Substitutions in an antibody Fv modelled against an Actinomycetes HIT family protein

The target is a HIT family protein from Actinomycetes, possibly just one domain of it: MSGRTPVTVVAETDAVLAFEHTHPSHPVHIVVMPKQHTPSLVDLGEGGDALLLKVLTVARDVAARVQEEHGAARVTANLGSYQESEHLHIHVTYGHQLESA

The starting Fv, with each chain numbered sequentially: VH: QVQLVQSGAEVKETGESLNISCKVSGNNSTALIISWVRQMPGNGLEWMGRIFTYEGIANYRPSFQGHVTISADKSTSTAYLQWRSLKASDTAMYYCAREFLPEGVWGVTNGLFDIWGQGTMVTVSS VL: EIVMTQSPLTLPVTPGAPASISCRSSQSLLHSNGLNLLDWYLQKPGQSPQLLIYLASKRFSGVPDRFSGSGSGTDFTLKISRVEAEDVGVYYCMQFLEGHDFGQGTRLEIK

This is the structural model for those sequences.
Amino acid sequence: MSGRTPVTVVAETDAVLAFEHTHPSHPVHIVVMPKQHTPSLVDLGEGGDALLLKVLTVARDVAARVQEEHGAARVTANLGSYQESEHLHIHVTYGHQLESA
Amino acid sequence: QVQLVQSGAEVKETGESLNISCKVSGNNSTALIISWVRQMPGNGLEWMGRIFTYEGIANYRPSFQGHVTISADKSTSTAYLQWRSLKASDTAMYYCAREFLPEGVWGVTNGLFDIWGQGTMVTVSS
Amino acid sequence: EIVMTQSPLTLPVTPGAPASISCRSSQSLLHSNGLNLLDWYLQKPGQSPQLLIYLASKRFSGVPDRFSGSGSGTDFTLKISRVEAEDVGVYYCMQFLEGHDFGQGTRLEIK
Repeated sequence: MSGRTPVTVVAETDAVLAFEHTHPSHPVHIVVMPKQHTPSLVDLGEGGDALLLKVLTVARDVAARVQEEHGAARVTANLGSYQESEHLHIHVTYGHQLESA
Repeated sequence: QVQLVQSGAEVKETGESLNISCKVSGNNSTALIISWVRQMPGNGLEWMGRIFTYEGIANYRPSFQGHVTISADKSTSTAYLQWRSLKASDTAMYYCAREFLPEGVWGVTNGLFDIWGQGTMVTVSS
Repeated sequence: EIVMTQSPLTLPVTPGAPASISCRSSQSLLHSNGLNLLDWYLQKPGQSPQLLIYLASKRFSGVPDRFSGSGSGTDFTLKISRVEAEDVGVYYCMQFLEGHDFGQGTRLEIK
């Protein structure tokens, strides 16, 4: 509880939250997610394609800023055994993968 | 639209525990940042702490660390402010507020408060 | 923690007259993107606070254009061009660059 690093929000809309990953796998690691529960990229729940478009619009803007600042960006959505939670995450990353601590 | 609805007023005695709530209505949101703000009688506003409901990460102003617990239930979009042992100095109005990052701001841990709950008056008699 | 200092603490105003409230921070509120992370809130009698001005100068939705904000760095001003009866209440500045700190409040009163 105490000592947990505060979340850093990178961008926000009424429907979408982008924040720095609390357990980053890369030197730059931002998560873009819908605020409404959305199981995965291939199971969009009640929000449907309209919500996905809102998420991807924010992810695009975040990726553009990362590319501008660092020269490159990777955008990833994980499915199946690669997906660590039951909620859609779009990852925007830059740099070499960090070592497991 | 999105609203923050707080639990009702409380009259308590010193040493009692208390849990007050702040429910977000309007949509089924699991990823919100909710702050708690205290206003002691006749005084100004004081930020206490906040919670990121999706990850359950709470952060506190140092003067409130250890005295209150902020928690959330993301499935019900509800945040909580809890005391294990109330003090007379806890008598105050308590607001919850949605923290929001305005367009163009990047790389900060904090946002502004665009939506406020109606307040919960807590009265603690000694 | 950033100390936020408001002046005056009480501001009696004749209806229709202008009003000006000062807020000074102990350190710069200027973000690296060129925006000042400073808001103004109004708490009307018996009500919750409400957002009035954000990012020093932007009016929140539904806020009349008689309200304006200005300033940069450590010095900020809220102005009301013509005070109306419904403007009575306590005005707070707040910084959100590092944590959240409110000023002491300025009570606007009709005289």

Every structure and effect described here is computed rather than measured, and each outcome reflects how a model rates the predicted interface.

1. The first mutant has glutamate in place of heavy Tyr54, a CDR-H2 residue whose ring lies against target Met33, His87 and His89 and whose hydroxyl hydrogen-bonds to target Ser85. It ranks far lower than the starting design, which remains the current lead. The model cannot place the mutant on the target with confidence. A likely reason is that glutamate offers no flat surface to the methionine and histidines, and brings a charge that is costly to shield from water.

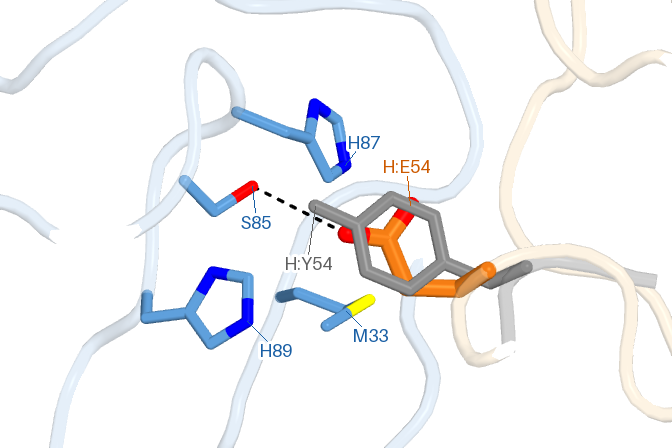
Glutamate in place of heavy Tyr54, with the old side chain in gray, the new one in orange and target Met33, Ser85, His87 and His89 in blue. Here and below, any dashes link polar atoms that lie close in one sampled model; the text goes by what most predictions agree on, which may be fewer bonds.

2. Next comes tyrosine in place of heavy Phe52, the CDR-H2 ring that rests on target Val7, Leu17 and Phe19. This is predicted to be very damaging and is not kept. No reliable binding arrangement emerges, although the only addition is a hydroxyl. The three target side chains are all nonpolar, so the patch probably fits phenylalanine closely and has neither room nor a partner for an extra polar group.

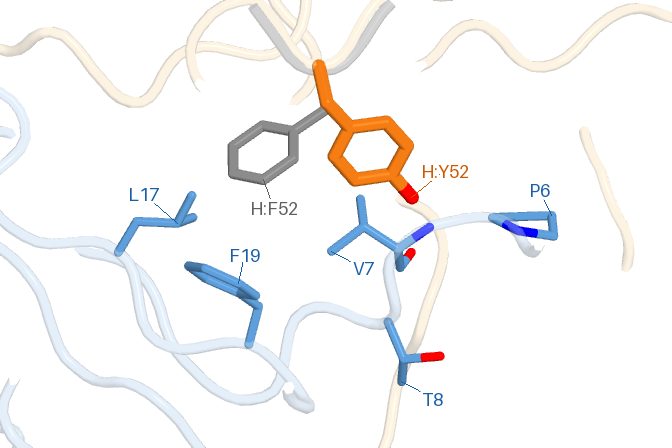
Tyrosine in place of heavy Phe52, laid onto the earlier design's pose, with target Pro6, Val7, Thr8, Leu17 and Phe19.

3. In CDR-H1, valine goes in place of heavy Ala31, which holds target Lys35 through a backbone-to-backbone hydrogen bond. Computed binding goes up, and this mutant becomes the current lead. Val31 keeps the bond and adds side-chain contact with target Leu17, Met33, Lys35 and His87, apparently filling space that alanine leaves empty. Nearby, heavy Glu55 takes over from heavy Ile57 in leaning on target Thr22.

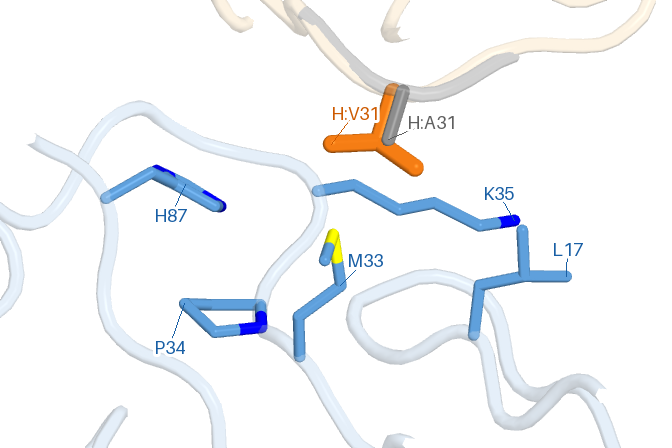
Valine in place of heavy Ala31, with target Leu17, Met33, Pro34, Lys35 and His87.

4. This mutant carries tryptophan in place of heavy Phe100, a CDR-H3 residue that sits against target Glu12 and Thr13. It scores far below the current lead and is dropped. The prediction no longer settles on a trustworthy complex. Tryptophan is still aromatic, so the size or shape of its double ring is the likely obstacle.

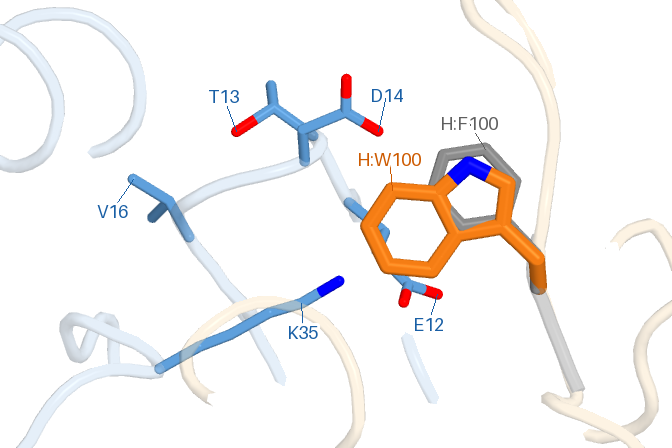
Tryptophan in place of heavy Phe100, laid onto the earlier design's pose, with target Glu12, Thr13, Asp14, Val16 and Lys35.

5. Here aspartate stands in place of heavy Arg50, which reaches from CDR-H2 to hydrogen-bond with the backbone of target Val7. The substitution is expected to hurt badly, so arginine stays. Asp50 touches target Pro6 but makes no bond to Val7. The missing bond may be only part of the cost, since a long positive side chain has also become a short negative one beside a nonpolar stretch of the target.

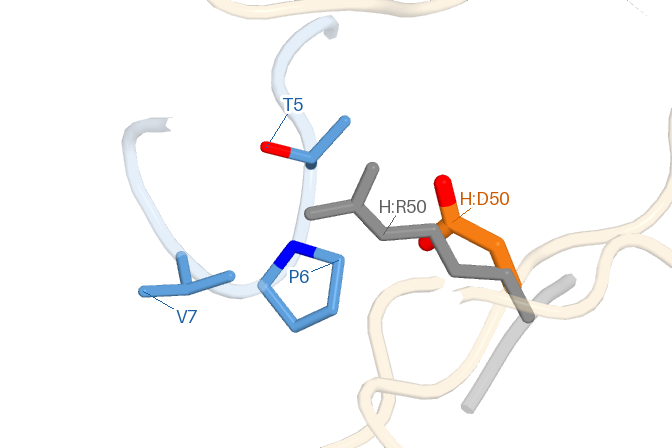
Aspartate in place of heavy Arg50, with target Thr5, Pro6 and Val7.

6. Leucine is tried in place of heavy Val108, whose backbone pairs with that of target Val9 along a strand. The mutant ranks higher and takes over as the current lead, now with both Val31 and Leu108. The leucine makes the same backbone bond and no new contact of its own. Around it, heavy Gly107 gains a backbone bond to target Val10, heavy Leu101 meets target Ala11 and heavy Ile57 returns to target Thr22, while heavy Thr109 leaves target Pro6. The benefit therefore seems indirect, perhaps a better seating of CDR-H3 along the strand.

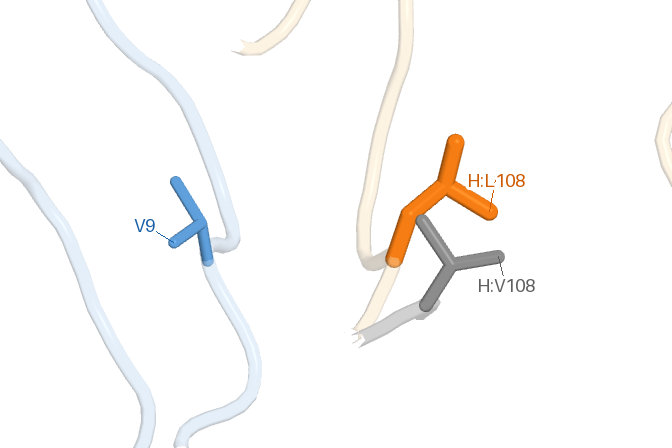
Leucine in place of heavy Val108, with target Val9.

7. Two substitutions arrive together: alanine in place of heavy Val31, which contacts target Leu17, Met33, Lys35 and His87, and tyrosine in place of heavy Phe100, which contacts target Glu12 and Thr13. The pair scores below the current lead, and neither is kept. Ala31 only grazes Leu17, Met33 and Lys35, whereas Tyr100 preserves the ring contacts and adds a hydrogen bond to the backbone of target Asp14. Heavy Thr30 also gains contact with target His37, and heavy Ile57 loses target Thr22. Mutant 3 suggests that giving up valine contributes to the decline, but the effect of tyrosine alone is unknown.

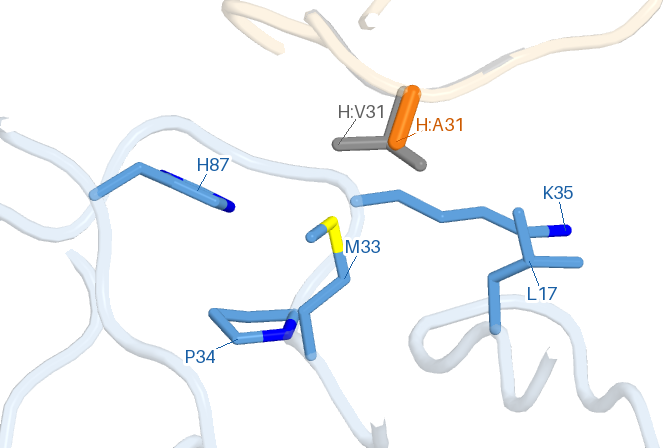
Alanine in place of heavy Val31, with target Leu17, Met33, Pro34, Lys35 and His87.

8. With valine in place of heavy Phe100, a small branched side chain replaces the ring lying on target Glu12 and Thr13. Computed binding drops sharply, and the current lead is unchanged. Val100 has no stable contact with the target and the Fv shifts position, losing both the salt bridge from heavy Arg98 to target Asp14 and the contact of heavy Thr109 with target Thr8. Taken with the tryptophan result, this suggests a site sized for a single ring, which helps hold the rest of CDR-H3 in position.

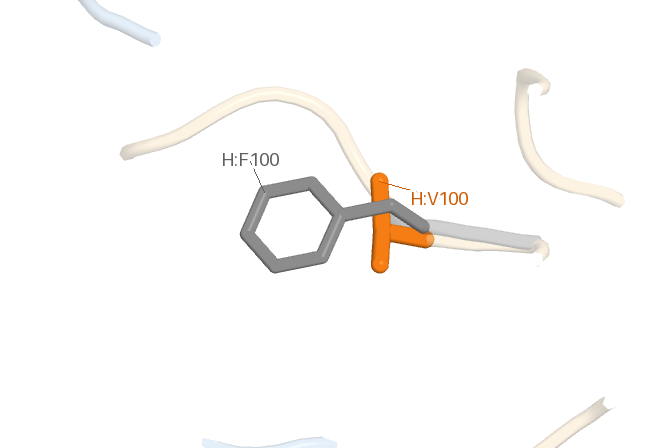
Valine in place of heavy Phe100, with the old binder laid onto the new pose and no target residue close enough to draw.

9. This mutant combines histidine in place of heavy Tyr54 with phenylalanine in place of heavy Ile57. The tyrosine contacts target Met33, Ser85, His87 and His89, and the isoleucine contacts target Arg4 and Thr22. The combination is predicted to be severely damaging and is discarded. Its placement on the target is too uncertain to read contacts from. A smaller, more polar ring at 54 could cover its site poorly, or a bulkier residue at 57 could crowd the loop, but the two effects cannot be separated.

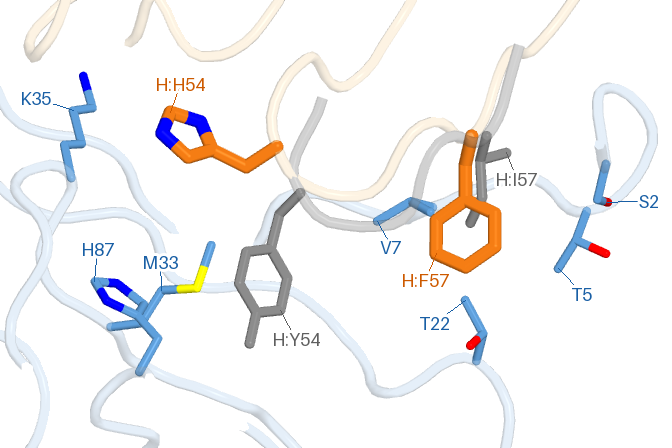
Phenylalanine in place of heavy Ile57 and histidine in place of heavy Tyr54, with target Ser2, Thr5, Val7, Thr22, Met33, Lys35 and His87.

10. Proline now takes the place of heavy Val31, which nestles among target Leu17, Met33, Lys35 and His87 and shares a backbone bond with Lys35. The mutant ranks much lower, so valine is retained. No dependable complex is predicted. Proline resembles valine in size, but it has no backbone NH and restricts the shape of the loop, either of which could upset the pairing of CDR-H1 with Lys35.

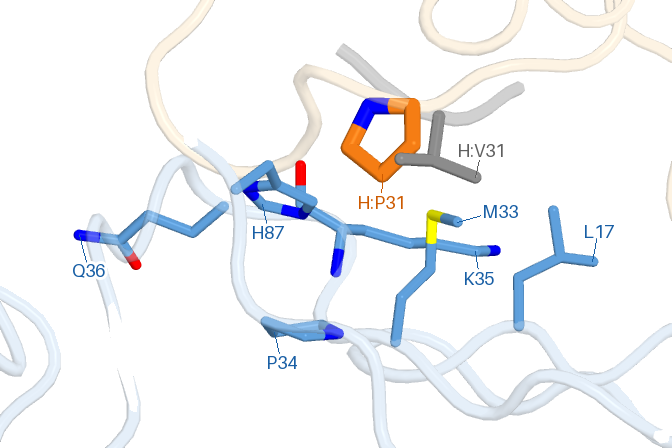
Proline in place of heavy Val31, with target Leu17, Met33, Pro34, Lys35, Gln36 and His87.

11. Tyrosine in place of heavy Phe100 is paired this time with isoleucine in place of heavy Gly107. The phenylalanine rests on target Glu12 and Thr13, and the glycine forms backbone bonds with target Val9 and Val10. The result scores far below the current lead and is set aside. The model is unsure where this Fv would sit. Since Tyr100 still allows a defined complex in mutant 7, suspicion falls on isoleucine, whose branch next to the backbone may hinder the strand pairing, although it is never tested alone.

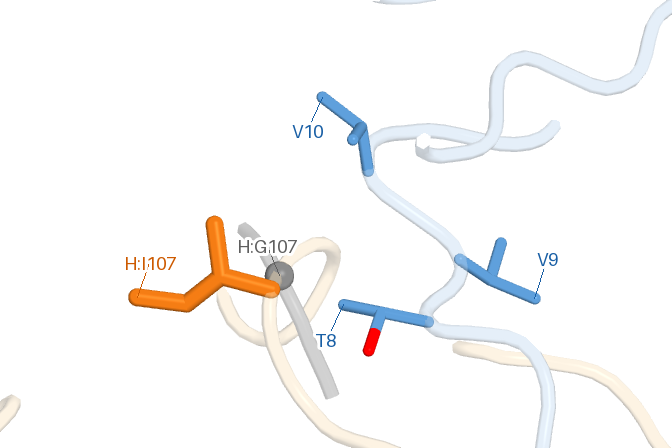
Isoleucine in place of heavy Gly107, laid onto the earlier design's pose, with target Thr8, Val9 and Val10.

12. Both substitutions here are in CDR-H2: asparagine in place of heavy Arg50, which bonds to the backbone of target Val7, and tryptophan in place of heavy Phe52, which covers target Val7, Leu17 and Phe19. Together they are expected to hurt a great deal, and neither goes forward. No convincing docked arrangement is found. Asparagine may be too short and tryptophan too large, and because each position has already proved sensitive alone, either could be responsible.

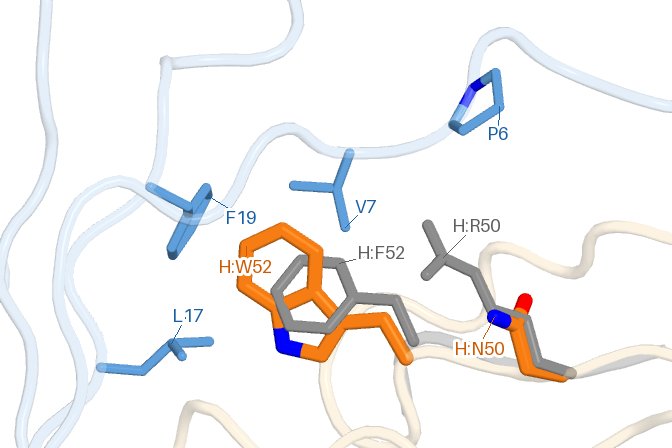
Tryptophan in place of heavy Phe52 and asparagine in place of heavy Arg50, laid onto the earlier design's pose, with target Pro6, Val7, Leu17 and Phe19.

13. Phenylalanine in place of heavy Tyr54 removes the hydroxyl that bonds to target Ser85, from a ring that contacts target Met33, His87 and His89. The substitution is predicted to be tolerated, ranking about level with the current lead, which keeps its tyrosine. Phe54 preserves all the ring contacts. The Ser85 bond disappears, as does a bond from heavy Thr30 to the backbone of target Lys35, at little apparent cost. Set beside the glutamate result, this points to the ring as the important part of residue 54.

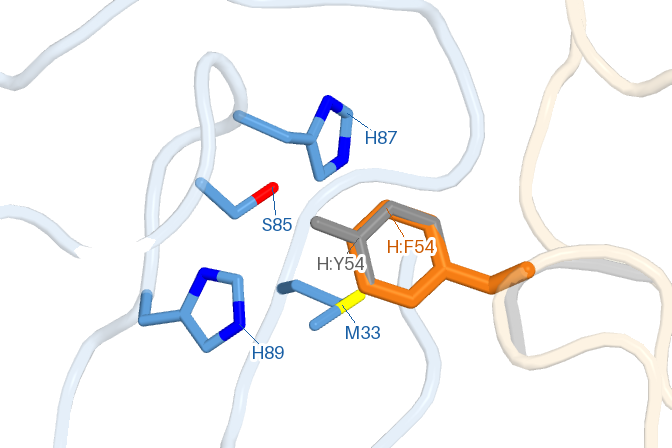
Phenylalanine in place of heavy Tyr54, with target Met33, Ser85, His87 and His89.

14. The next mutant has methionine in place of heavy Phe52, the ring on target Val7, Leu17 and Phe19, and tryptophan in place of heavy Val105, a CDR-H3 residue that only brushes target Val10. Computed binding goes down steeply, and both are rejected. The predicted placement is again unreliable. Flexible methionine may not reproduce the fit of a flat ring, in keeping with the other results at 52, but the added bulk at 105 could also be the cause.

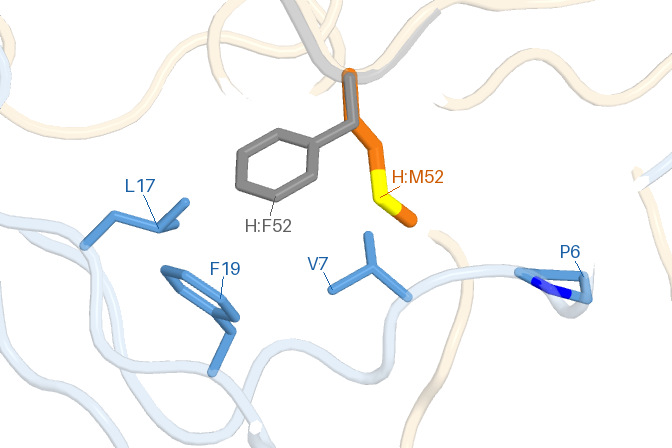
Methionine in place of heavy Phe52, laid onto the earlier design's pose, with target Pro6, Val7, Leu17 and Phe19.

15. Glutamate is placed at heavy Gly107, whose contacts are backbone bonds to target Val9 and Val10. This mutant ranks far lower than the current lead, so glycine remains. With no well-defined complex to inspect, the reason is a guess. The negative charge may be unwelcome beside the target's valines, on a protein that also carries acidic residues in this region.

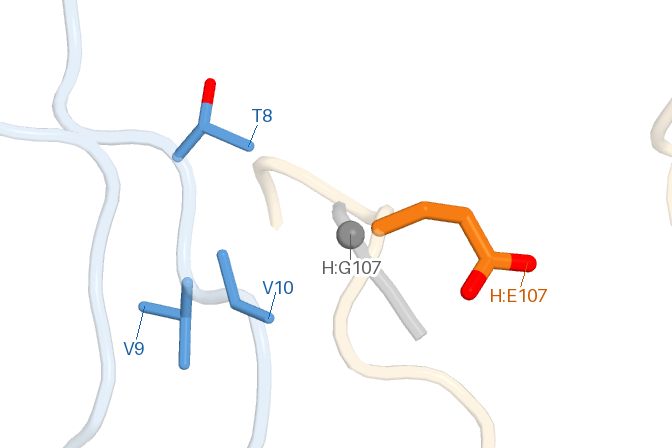
Glutamate in place of heavy Gly107, laid onto the earlier design's pose, with target Thr8, Val9 and Val10.

16. Serine in place of heavy Asn28 comes with glutamine in place of heavy Gly107. The asparagine lightly touches target Lys35, Gln36 and His37 from CDR-H1, and the glycine pairs with target Val9 and Val10. Computed binding is essentially unchanged, and the current lead stands. Ser28 still skims Lys35 and Gln36, while heavy Val31 loses contact with target His87. Gln107 keeps the backbone bonds, lies against Val10 and hydrogen-bonds to target Glu20. There is evidently room for a side chain at 107, and Glu20 offers a plausible explanation for mutant 15, since it would repel a glutamate in the same spot.

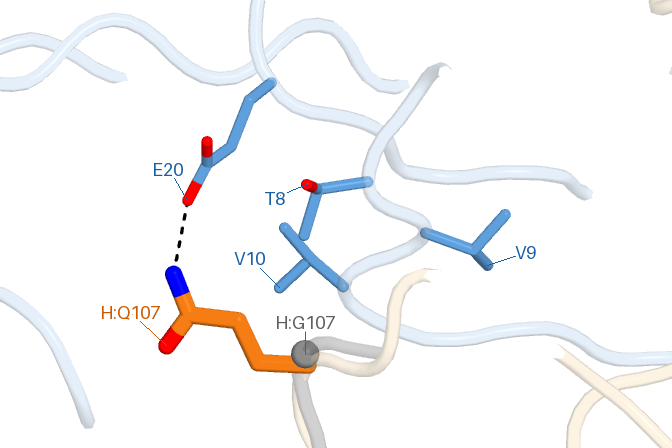
Glutamine in place of heavy Gly107, with target Thr8, Val9, Val10 and Glu20.

17. This mutant puts leucine in place of heavy Gly56 in CDR-H2 and lysine in place of light Asn33 in CDR-L1. Neither original residue is in consistent contact with the target. The pair is predicted to be advantageous, and both substitutions join the current lead. Leu56 makes no lasting contact either, and light Lys33 sits near target Arg65, a like charge that would normally be unfavorable. Heavy Thr109 regains target Pro6, but heavy Ile57 leaves target Thr22, and the bonds from heavy Arg50 to target Val7 and from heavy Gly107 to target Val10 are lost. These contacts do not explain the gain, and neither substitution can be credited separately.

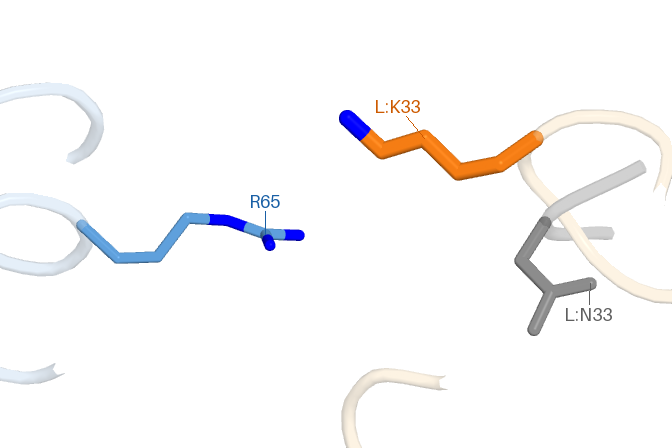
Lysine in place of light Asn33, with target Arg65.

18. Serine goes in place of heavy Ile57, which at this point leans on target Arg4. The mutant scores below the current lead and is not adopted. Ser57 makes no regular contact with the target, and a new contact between heavy Leu101 and target Val10 does not make up the difference. Isoleucine probably supplies nonpolar surface for Arg4 to rest on, which serine is too small and polar to provide.

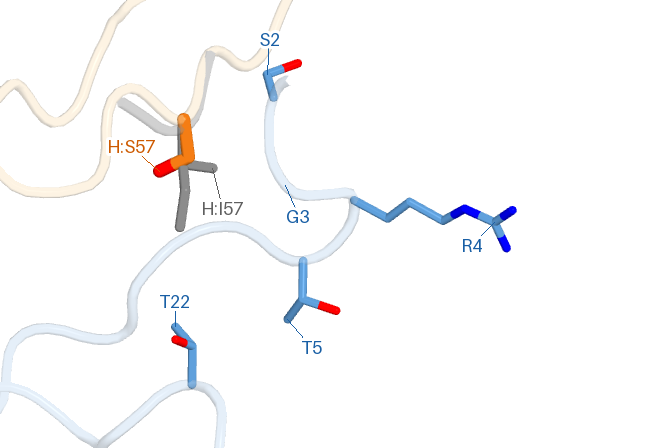
Serine in place of heavy Ile57, with target Ser2, Gly3, Arg4, Thr5 and Thr22.

The best design overall is mutant 17, which carries heavy Val31, Leu56 and Leu108 and light Lys33. It ranks far higher than the starting Fv, and its interface is predicted with confidence.

Its sequence is: VH: QVQLVQSGAEVKETGESLNISCKVSGNNSTVLIISWVRQMPGNGLEWMGRIFTYELIANYRPSFQGHVTISADKSTSTAYLQWRSLKASDTAMYYCAREFLPEGVWGLTNGLFDIWGQGTMVTVSS VL: EIVMTQSPLTLPVTPGAPASISCRSSQSLLHSKGLNLLDWYLQKPGQSPQLLIYLASKRFSGVPDRFSGSGSGTDFTLKISRVEAEDVGVYYCMQFLEGHDFGQGTRLEIK

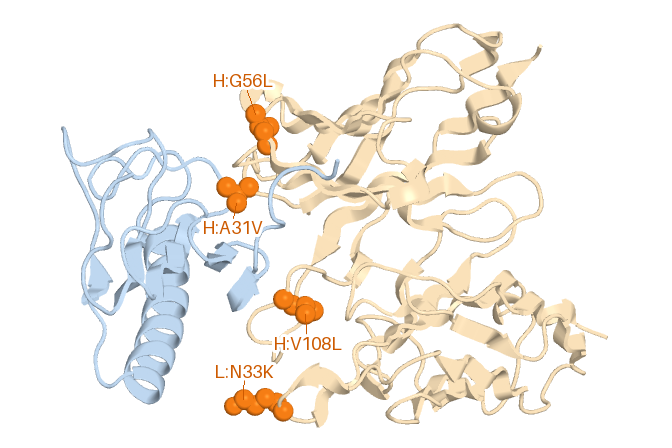
The whole final complex, with the target in pale blue, the binder in pale orange and the side chains that differ from the start as orange spheres.

For this target, the predictions favor an interface carried by the heavy chain, with three closely fitted aromatic rings. They prefer phenylalanine at heavy 52 on target Val7, Leu17 and Phe19, tyrosine or phenylalanine at heavy 54 on target Met33, His87 and His89, and phenylalanine at heavy 100 on target Glu12 and Thr13. They also favor valine at heavy 31, which fills space while keeping the backbone bond to target Lys35, along with isoleucine over serine at heavy 57 and arginine at heavy 50.

In CDR-H3, the modelled interface keeps a backbone pairing with target Val9, with leucine preferred at heavy 108 and glycine, or possibly glutamine, at 107. Heavy Trp106 on target Val10, Val62 and Arg65 and the salt bridge from heavy Arg98 to target Asp14 are present in both the starting and final designs, though neither residue is varied. Heavy Leu56 and light Lys33 are supported only as a pair.

The predictions argue against acidic residues at heavy 50, 54 and 107, proline at 31, even an added hydroxyl at 52, and side chains much larger or smaller than phenylalanine at 100. Overall, a close nonpolar fit appears to count for more than any single side-chain hydrogen bond.